A minibinder at the strand edge of a DUF1508 protein

The starting design is a 63-residue minibinder that lays its first β-strand alongside a strand of its target, a DUF1508 domain-containing protein from Microbacteriaceae. Its second strand rests against a target helix, and its second helix reaches a neighbouring target loop. All structures and effects described here are computed with a structural model, so they are plausible predictions that no experiment has checked.

Target sequence: MSGPRIIFTRFLSGESPRLAPWREHHRRVLSQTAVASQSTERGSVVVWRLVSSNNRELARSAEIFGQFHDAVASARSAASSAEITTVCLVSDERGGSYGWYLADADRPVAICARWYDAERERRHAVELAIKGLALATVGEGARELMDSGARRSGRNV

Starting design: QTYSVLSIGGTIMFINVPEMTGREKREMRREIRRHLKRYLKHHHDERARRIARKARQLMREAE

Here is the predicted structure of the unmutated complex.
């Protein structure tokens, strides 16, 4: 099926260098309502991502999960809570970039996939994300990512 | 700044989006009432009550 979907991404370690940009993005978007650091420092972590039919990333989970089951429950809740959600608009400290997150009863559930250069672009992006959540199928299984720091060009194993 | 999303019976509505005119707000409230009335004819569970409560709150906030 070629509709929007929620997929899962696994990082092998909560301290992975590949996770650091994700944590920083989450921190910047959620700074006013910051979700506390998760208790997954040493083990693998999972996030979910909403992607469009053409693989454009529309949204990310607001939380970084230590357990796959919690990520799946969060994704299903986010998809069903598209019926009642609050769009929270944010600007970064410089004021030239625009972001958003979605909240259910003041609890963040999803965040923008990136920052936008204009408010209109942000509005369009949030609308696509909400429509995508309402139609999304929730994927099974997390995709494992190798993030040990060695780039593995040309190797297929 | 925040605004709200409400989906009733599969129809997604964006509520109190910044820069709505008074006419647009009135039209939005009519749409919410119409969809809510149809939805509540067939749904009376906890989820329906939560949706109705939120819809009434959002209509009042739309001025």
């Amino acid at each position: 099926m070629s509709g929007p979907r929620i997929i899962f991404t696994r990082f092998l370690s909560g301290e992975s260098p590949r996770l650091a940009p994700w944590r920083e993005h989450h921190r910047r978007v959620l700074s006013q309502t910051a979700v506390a650091s998760q208790s997954t420092e040493r083990g693998s972590v999972v996030v979910w991502r909403l992607v469009s039919s053409n693989n454009r990333e529309l949204a990310r989970s607001a939380e970084i999960f230590g357990q796959f089951h919690d990520a799946v429950a969060s994704a299903r809740s986010a998809a069903s809570s598209a019926e009642i959600t609050t769009v929270c608009l944010v600007s970064d400290e410089r004021g030239g970039s625009y972001g958003w997150y979605l909240a259910d009863a003041d609890r963040p559930v999803a965040i923008c996939a990136r920052w936008y250069d204009a408010e209109r672009e942000r509005r369009h992006a949030v609308e696509l994300a909400i429509k995508g959540l309402a139609l999304a199928t929730v994927g099974e299984g997390a995709r494992e990512l190798m993030d040990s720091g060695a780039r593995r060009s040309g190797r297929n194993v | 700044q925040t605004y709200s999303v409400l989906s009733i019976g599969g129809t997604i509505m964006f509520i109190n989006v910044p820069e709505m005119t008074g006419r647009e707000k009135r039209e939005m409230r009519r749409e919410i009432r119409r969809h809510l009335k149809r939805y509540l004819k067939h749904h009376h569970d906890e989820r329906a009550r939560r949706i109705a409560r939120k819809a009434r709150q959002l209509m009042r906030e739309a001025e």

The chains pair through backbone hydrogen bonds, which join binder Gln1, Tyr3, Val5 and Ser7 to target Leu89, Val87, Thr85 and Glu83, respectively. Binder Val5, Ile12 and Phe14 together cover the target helix around Glu127, Ile130 and Lys131. At the target loop, Ile84 is flanked by binder Leu6, Arg50 and Lys54, while Glu83 forms a salt bridge with binder Arg47. Every substitution below is in the binder and is made on the best design so far.

The first mutant combines Gln1→Tyr, Leu6→Lys and Ser7→Tyr, and is predicted to bind far worse than the start. Gln1 and Ser7 hold the two ends of the strand pairing, and Leu6 gives target Ile84 a nonpolar neighbour. A charge beside that isoleucine, or bulky rings at the strand ends, could be responsible, but the mutant cannot be placed reliably on the target, so its contacts are unknown.

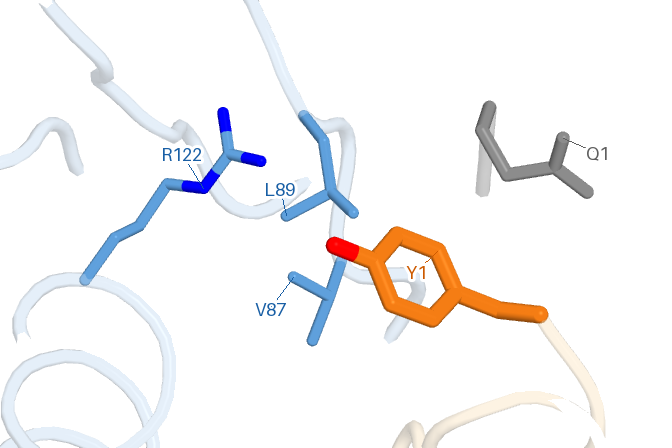
Gln1→Tyr is overlaid on the earlier pose near target Val87, Leu89 and Arg122, with the old side chain gray, the new one orange and target residues blue. Each close-up shows one of several predicted models, with close polar atoms joined by dashes; the text counts only contacts that most of the models share.

With Leu6→Phe, Glu19→Pro and Arg50→Ile, the design comes out far behind the start in the prediction. Leu6 and Arg50 both lie against target Ile84, whereas loop residue Glu19 only grazes target Arg123. No dependable complex emerges. A rigid ring and a branched side chain may fit around Ile84 less well, despite being nonpolar.

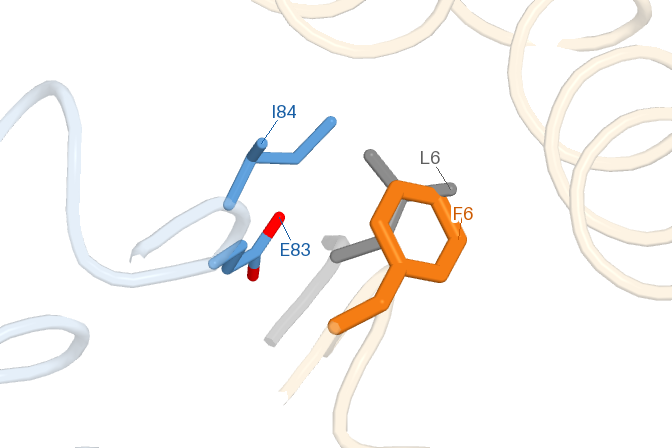
Leu6→Phe is shown beside target Glu83 and Ile84.

Pairing Gln1→Trp with Val5→Gln is predicted to weaken binding. The backbone bonds at these positions could in principle survive, but the valine side chain also meets target Thr85 and Ile130. A polar amide probably suits that spot poorly, although the uncertain placement of the mutant leaves the tryptophan under suspicion too.

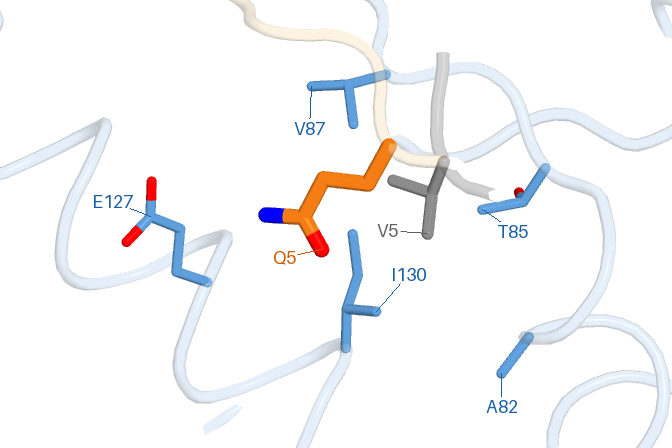
Val5→Gln is overlaid on the earlier pose among target Thr85, Val87 and Ile130.

The mutant carrying Leu6→Gly, Arg50→Met and Ile51→Leu is far inferior by the score. Two close neighbours of target Ile84 change, along with Ile51, which lies at the fringe of the same target loop. Glycine removes a side chain and tends to destabilize strands, which may be why the model finds no convincing arrangement.

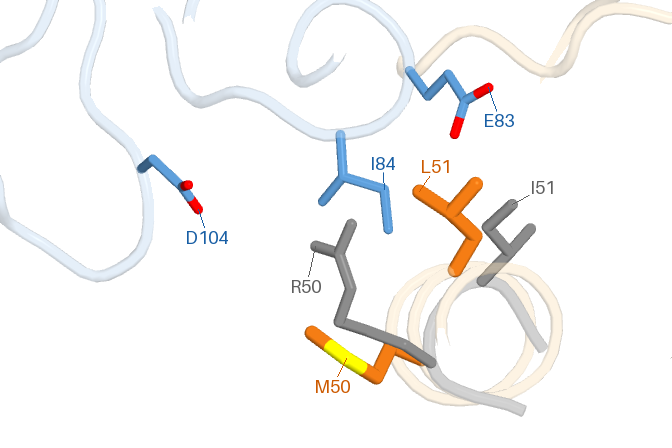
Ile51→Leu and Arg50→Met are overlaid on the earlier pose near target Glu83, Ile84 and Asp104.

Phe14→Asn, Pro18→Thr and Lys54→Leu together leave predicted binding about unchanged, and the start remains the best design so far. Asn14 gives up the ring's contacts with target Glu127, Ile130 and Lys131, Thr18 has no lasting contact, and Leu54 meets target Ile84 as the lysine does. Elsewhere, binder Thr2 leaves target Thr86, binder Ile12 gains target Glu127, and binder Arg47 hydrogen-bonds to the backbone of target Ala79 and Ala134. The gains may offset the losses.

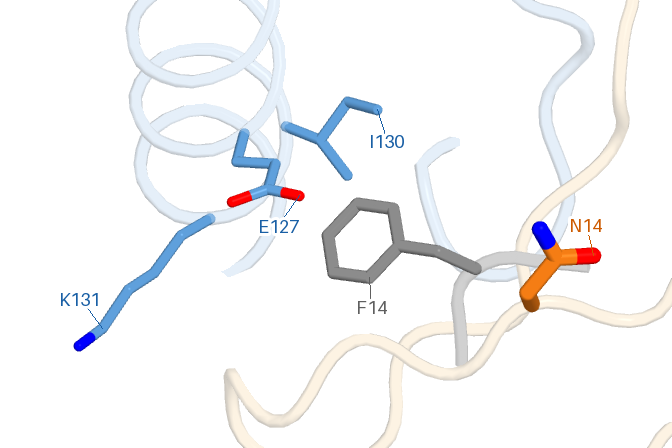
Phe14→Asn is shown with target Glu127, Ile130 and Lys131.

A mutant with Gln1→His, Leu6→Tyr and Phe14→Lys is predicted to bind worse than the start. The original residues engage target Leu89, Ile84 and the helix around Ile130, respectively. With three separate patches altered and no trustworthy geometry, the loss cannot be assigned to any one of them.

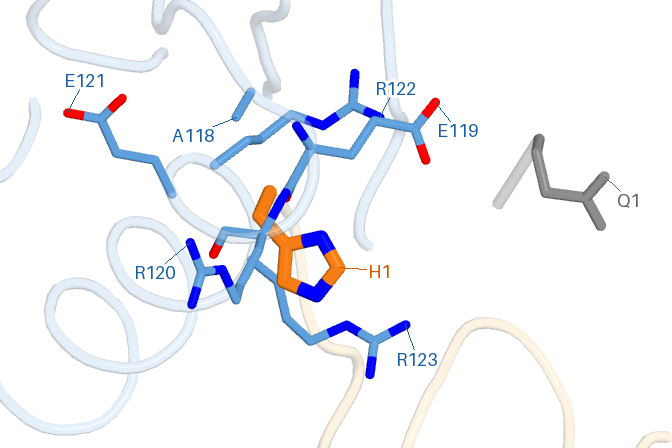
Gln1→His is overlaid on the earlier pose near target Ala118 through Arg123.

Val5→Thr with Arg47→Tyr comes out behind in the prediction. Threonine keeps the shape of valine but brings a hydroxyl toward target Ile130, and tyrosine lacks the charge for a salt bridge with target Glu83. Either could be costly, and the modelled complex is too uncertain to distinguish them.

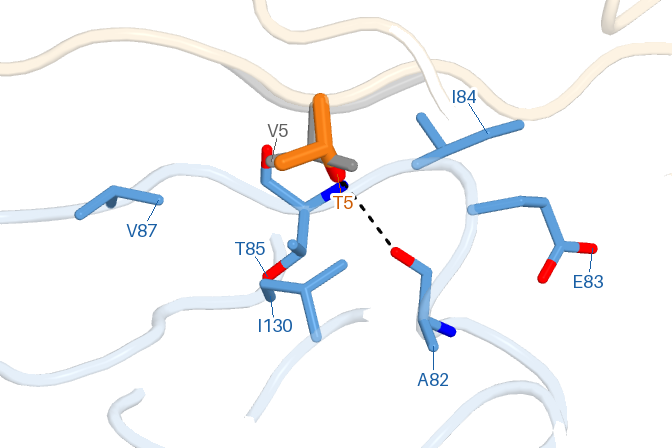
Val5→Thr is shown with target Ala82 through Thr85, Val87 and Ile130.

The combination of Phe14→Trp and Lys54→Val is inferior by the score. It enlarges the ring against the target helix and shortens a neighbour of target Ile84, and its binding mode is unresolved. Since asparagine and leucine are tolerated at these positions in an earlier mutant, the bulk of tryptophan or the low helix propensity of valine seems a likelier cause than loss of the original side chains.

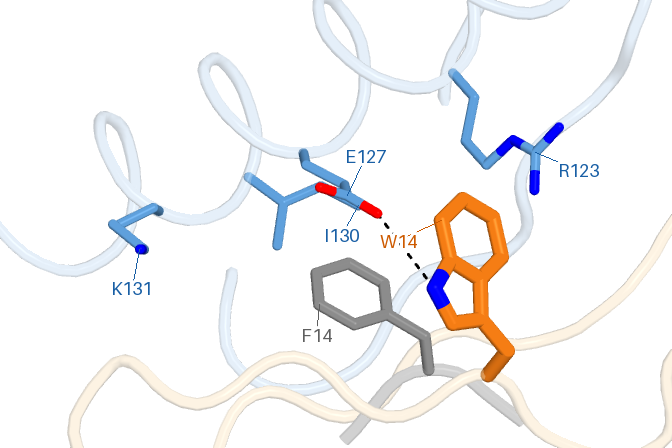
Phe14→Trp is shown with target Arg123, Glu127, Ile130 and Lys131.

Arg47→Ile, Arg50→Gln and Ile51→Leu, all in the second helix, are predicted to weaken binding greatly. They remove two positive charges facing the target loop, including the partner of target Glu83. Lost electrostatic attraction is a reasonable explanation, though no new contacts can be read with confidence.

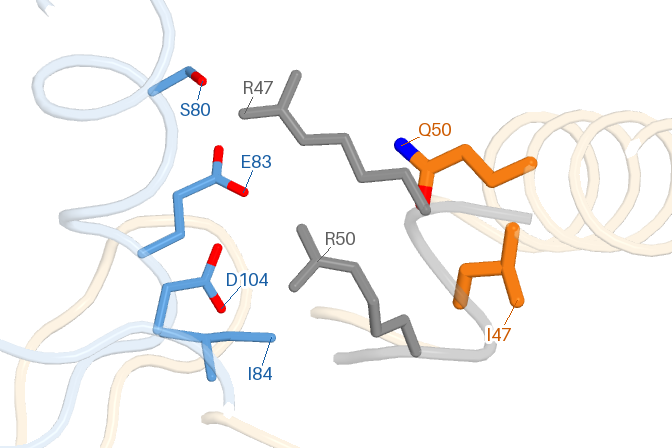
Arg50→Gln and Arg47→Ile are overlaid on the earlier pose near target Ser80, Glu83 and Ile84.

The single substitution Ser4→Asn is predicted to strengthen binding, and this mutant replaces the start as the best design so far. Serine hardly reaches target Thr85 and Thr86, while the longer asparagine hydrogen-bonds to the backbone of Thr85 and to Thr86. Binder Arg47 also settles against target Glu83. The amide appears to reinforce the strand pairing where the target offers polar partners.

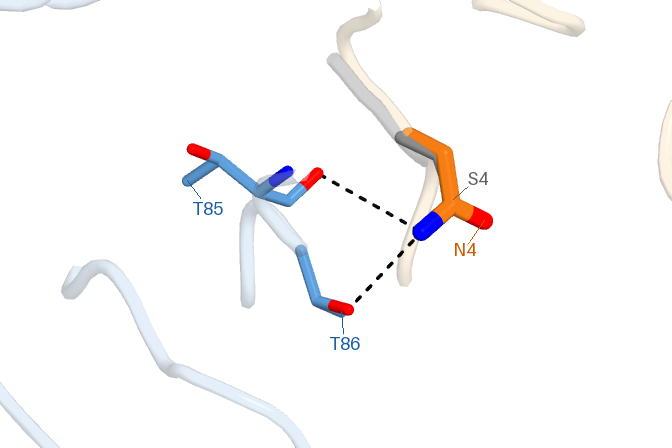
Ser4→Asn is shown beside target Thr85 and Thr86.

Adding His35→Leu, Lys37→Arg and His43→Asn to the Asn4 design gives a mutant that is predicted to bind better, and all three are carried forward. These positions, in the first helix and the loop after it, make no persistent contact with the target before or after. The interface does not explain the gain, which might arise within the binder's own fold.

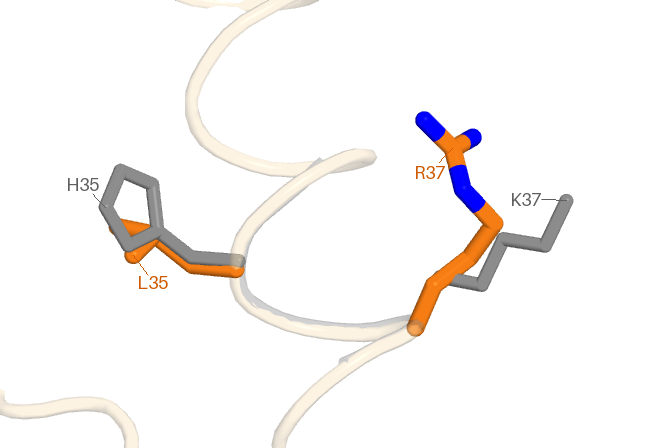
His35→Leu and Lys37→Arg are shown, with no target residue near enough to draw.

On that background, Met13→Pro with Leu35→Glu comes out far behind in the prediction and is dropped. Neither position holds on to the target in either design, yet the binder now sits differently. Proline lacks the amide hydrogen used in sheet bonding and may distort the second strand between Ile12 and Phe14, though the new charge at position 35 could also contribute.

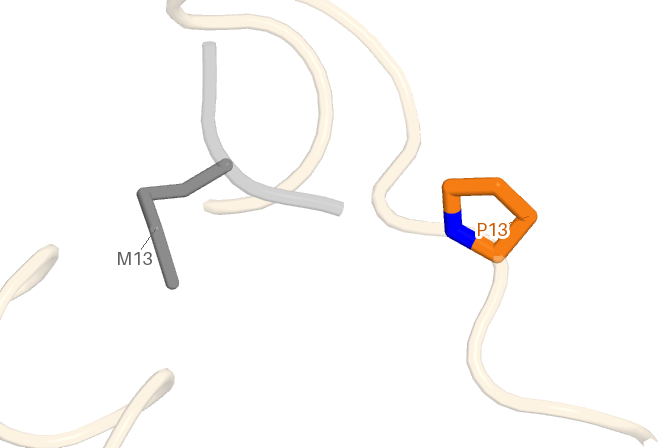
Met13→Pro is shown with the old binder overlaid on the new pose and no target residue within drawing range.

Leu6→Phe returns alongside Ile51→Glu, and the mutant is predicted to bind far worse than the best design so far. In that design Leu6 touches target Ile84 and Ile51 touches target Glu83, whereas the mutant has no reliable placement. Glu51 would set one carboxylate beside another, so repulsion is plausible, but Phe6 has now appeared in two poor mutants.

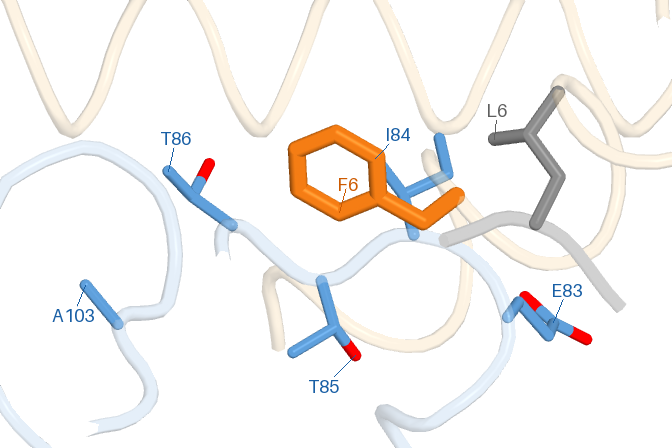
Leu6→Phe is overlaid on the earlier pose near target Glu83 through Thr86 and Ala103.

The loop substitutions Pro18→Glu and Glu19→Gln are predicted to strengthen binding greatly, making this the best design so far. Beforehand, Pro18 rests on target Leu89 and Glu19 lies near the like charge of target Glu119. Afterwards neither position keeps a stable contact. Binder Val5 gains contact with target Thr85 and Val87, and binder Ile12 with target Glu127, while binder Thr2 and Asn4 lose their interactions with target Thr86 and binder Leu6 leaves target Ile84. Relief of repulsion may let the strands seat better, although neither substitution is tested alone.

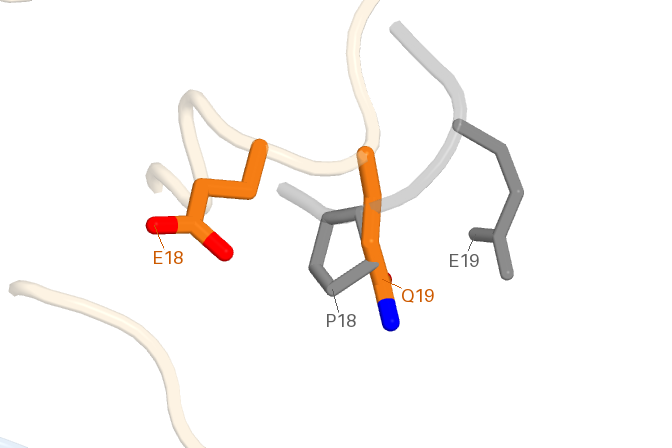
Glu19→Gln and Pro18→Glu are shown with the old binder overlaid on the new pose and no target residue close enough to draw.

Ser7→Lys, made on this new design, is inferior by the score and is not kept. The lysine preserves the backbone bond and contact with target Glu83 and also reaches target Lys131. Binder Phe14 gains target Glu127, but binder Thr2 loses target Cys88. Bringing two lysines together may cost more than the added contact returns.

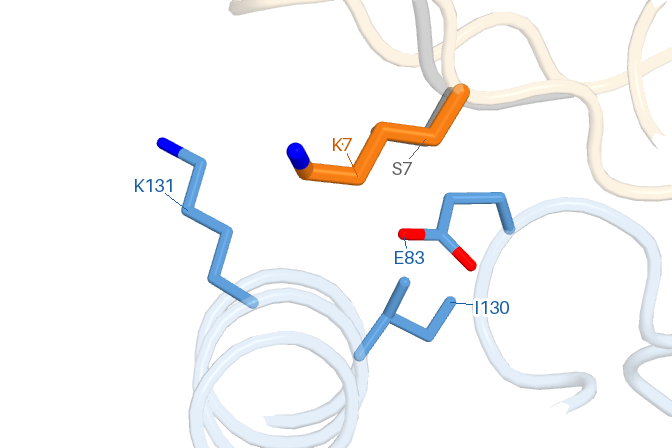
Ser7→Lys is shown with target Glu83, Ile130 and Lys131.

Ile51→Tyr is predicted to weaken binding sharply, so isoleucine stays. Tyrosine keeps the contact with target Glu83 and adds a hydrogen bond to it, while binder Phe14 gains target Glu127 and Ile130 and binder Arg50 gains target Ile84. However, binder Arg47 loses its bond to the backbone of target Ala79 and its contact with Ser80, and the side chain of binder Tyr3 parts from target Val87. The larger ring may displace interactions worth more than those it creates.

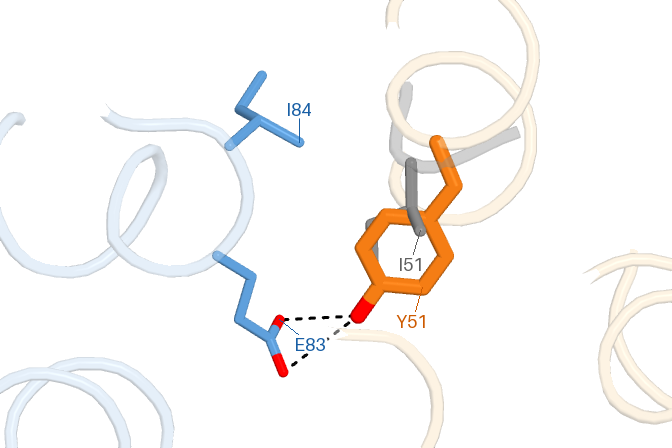
Ile51→Tyr is shown beside target Glu83 and Ile84.

Leu35→Tyr comes out about level with the best design so far in the prediction, and leucine is retained. Neither side chain engages the target, which is consistent with the lack of change.

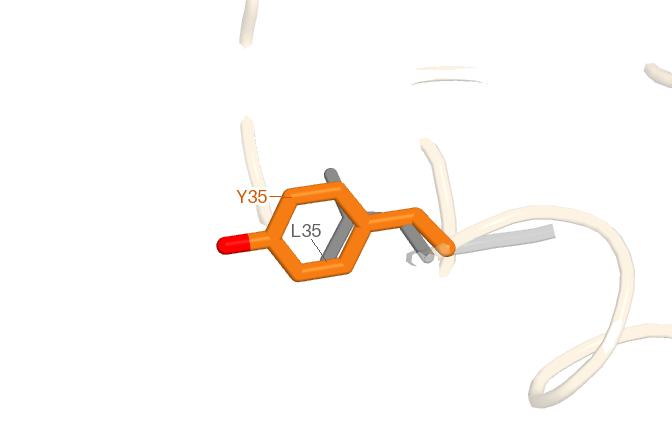
Leu35→Tyr is shown, with no target residue near enough to appear.

The best design overall carries Ser4→Asn, Pro18→Glu, Glu19→Gln, His35→Leu, Lys37→Arg and His43→Asn. It is predicted to bind far better than the start, and its interface is modelled with confidence.

Final design: QTYNVLSIGGTIMFINVEQMTGREKREMRREIRRLLRRYLKHNHDERARRIARKARQLMREAE

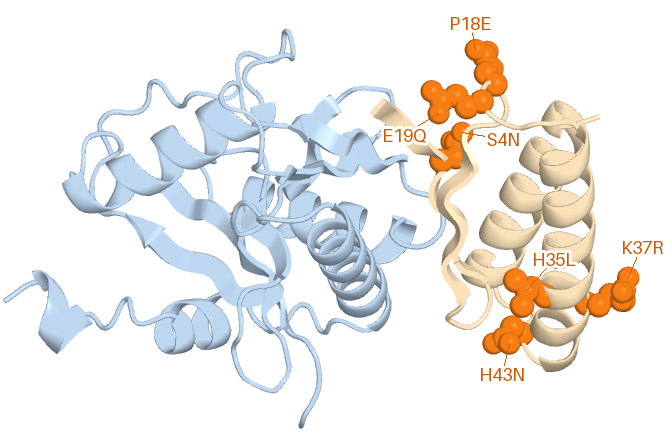
The final complex is shown with the target pale blue, the binder pale orange and the side chains that differ from the start as orange spheres.

Against this target, the predictions favor a binder strand whose positions 1, 3, 5 and 7 pair with the backbone from target Leu89 to Glu83. Binder Tyr3 and Val5 supply nonpolar surface for target Val87, Leu89 and Ile130. Asparagine is preferred to serine at position 4, and serine to lysine at position 7. Binder Ile12 and Phe14 cover the target helix, although the ring appears replaceable in some settings. On the binder's second helix, the favored arrangement has positively charged Arg47 and compact, nonpolar Ile51 at target Glu83, Arg50 bonded to the backbone of target Ser80, and Lys54 against target Ile84.

The predictions also favor the binder loop with Glu18 and neutral Gln19, which avoids a like charge beside target Glu119, and, as a group away from the interface, Leu35, Arg37 and Asn43. They disfavor tyrosine at position 51, despite its extra hydrogen bond. Polar residues at position 5, replacements of Leu6 or Arg47, proline at 13 and glutamate at 51 also look best avoided, though that evidence comes only from mutants with several substitutions.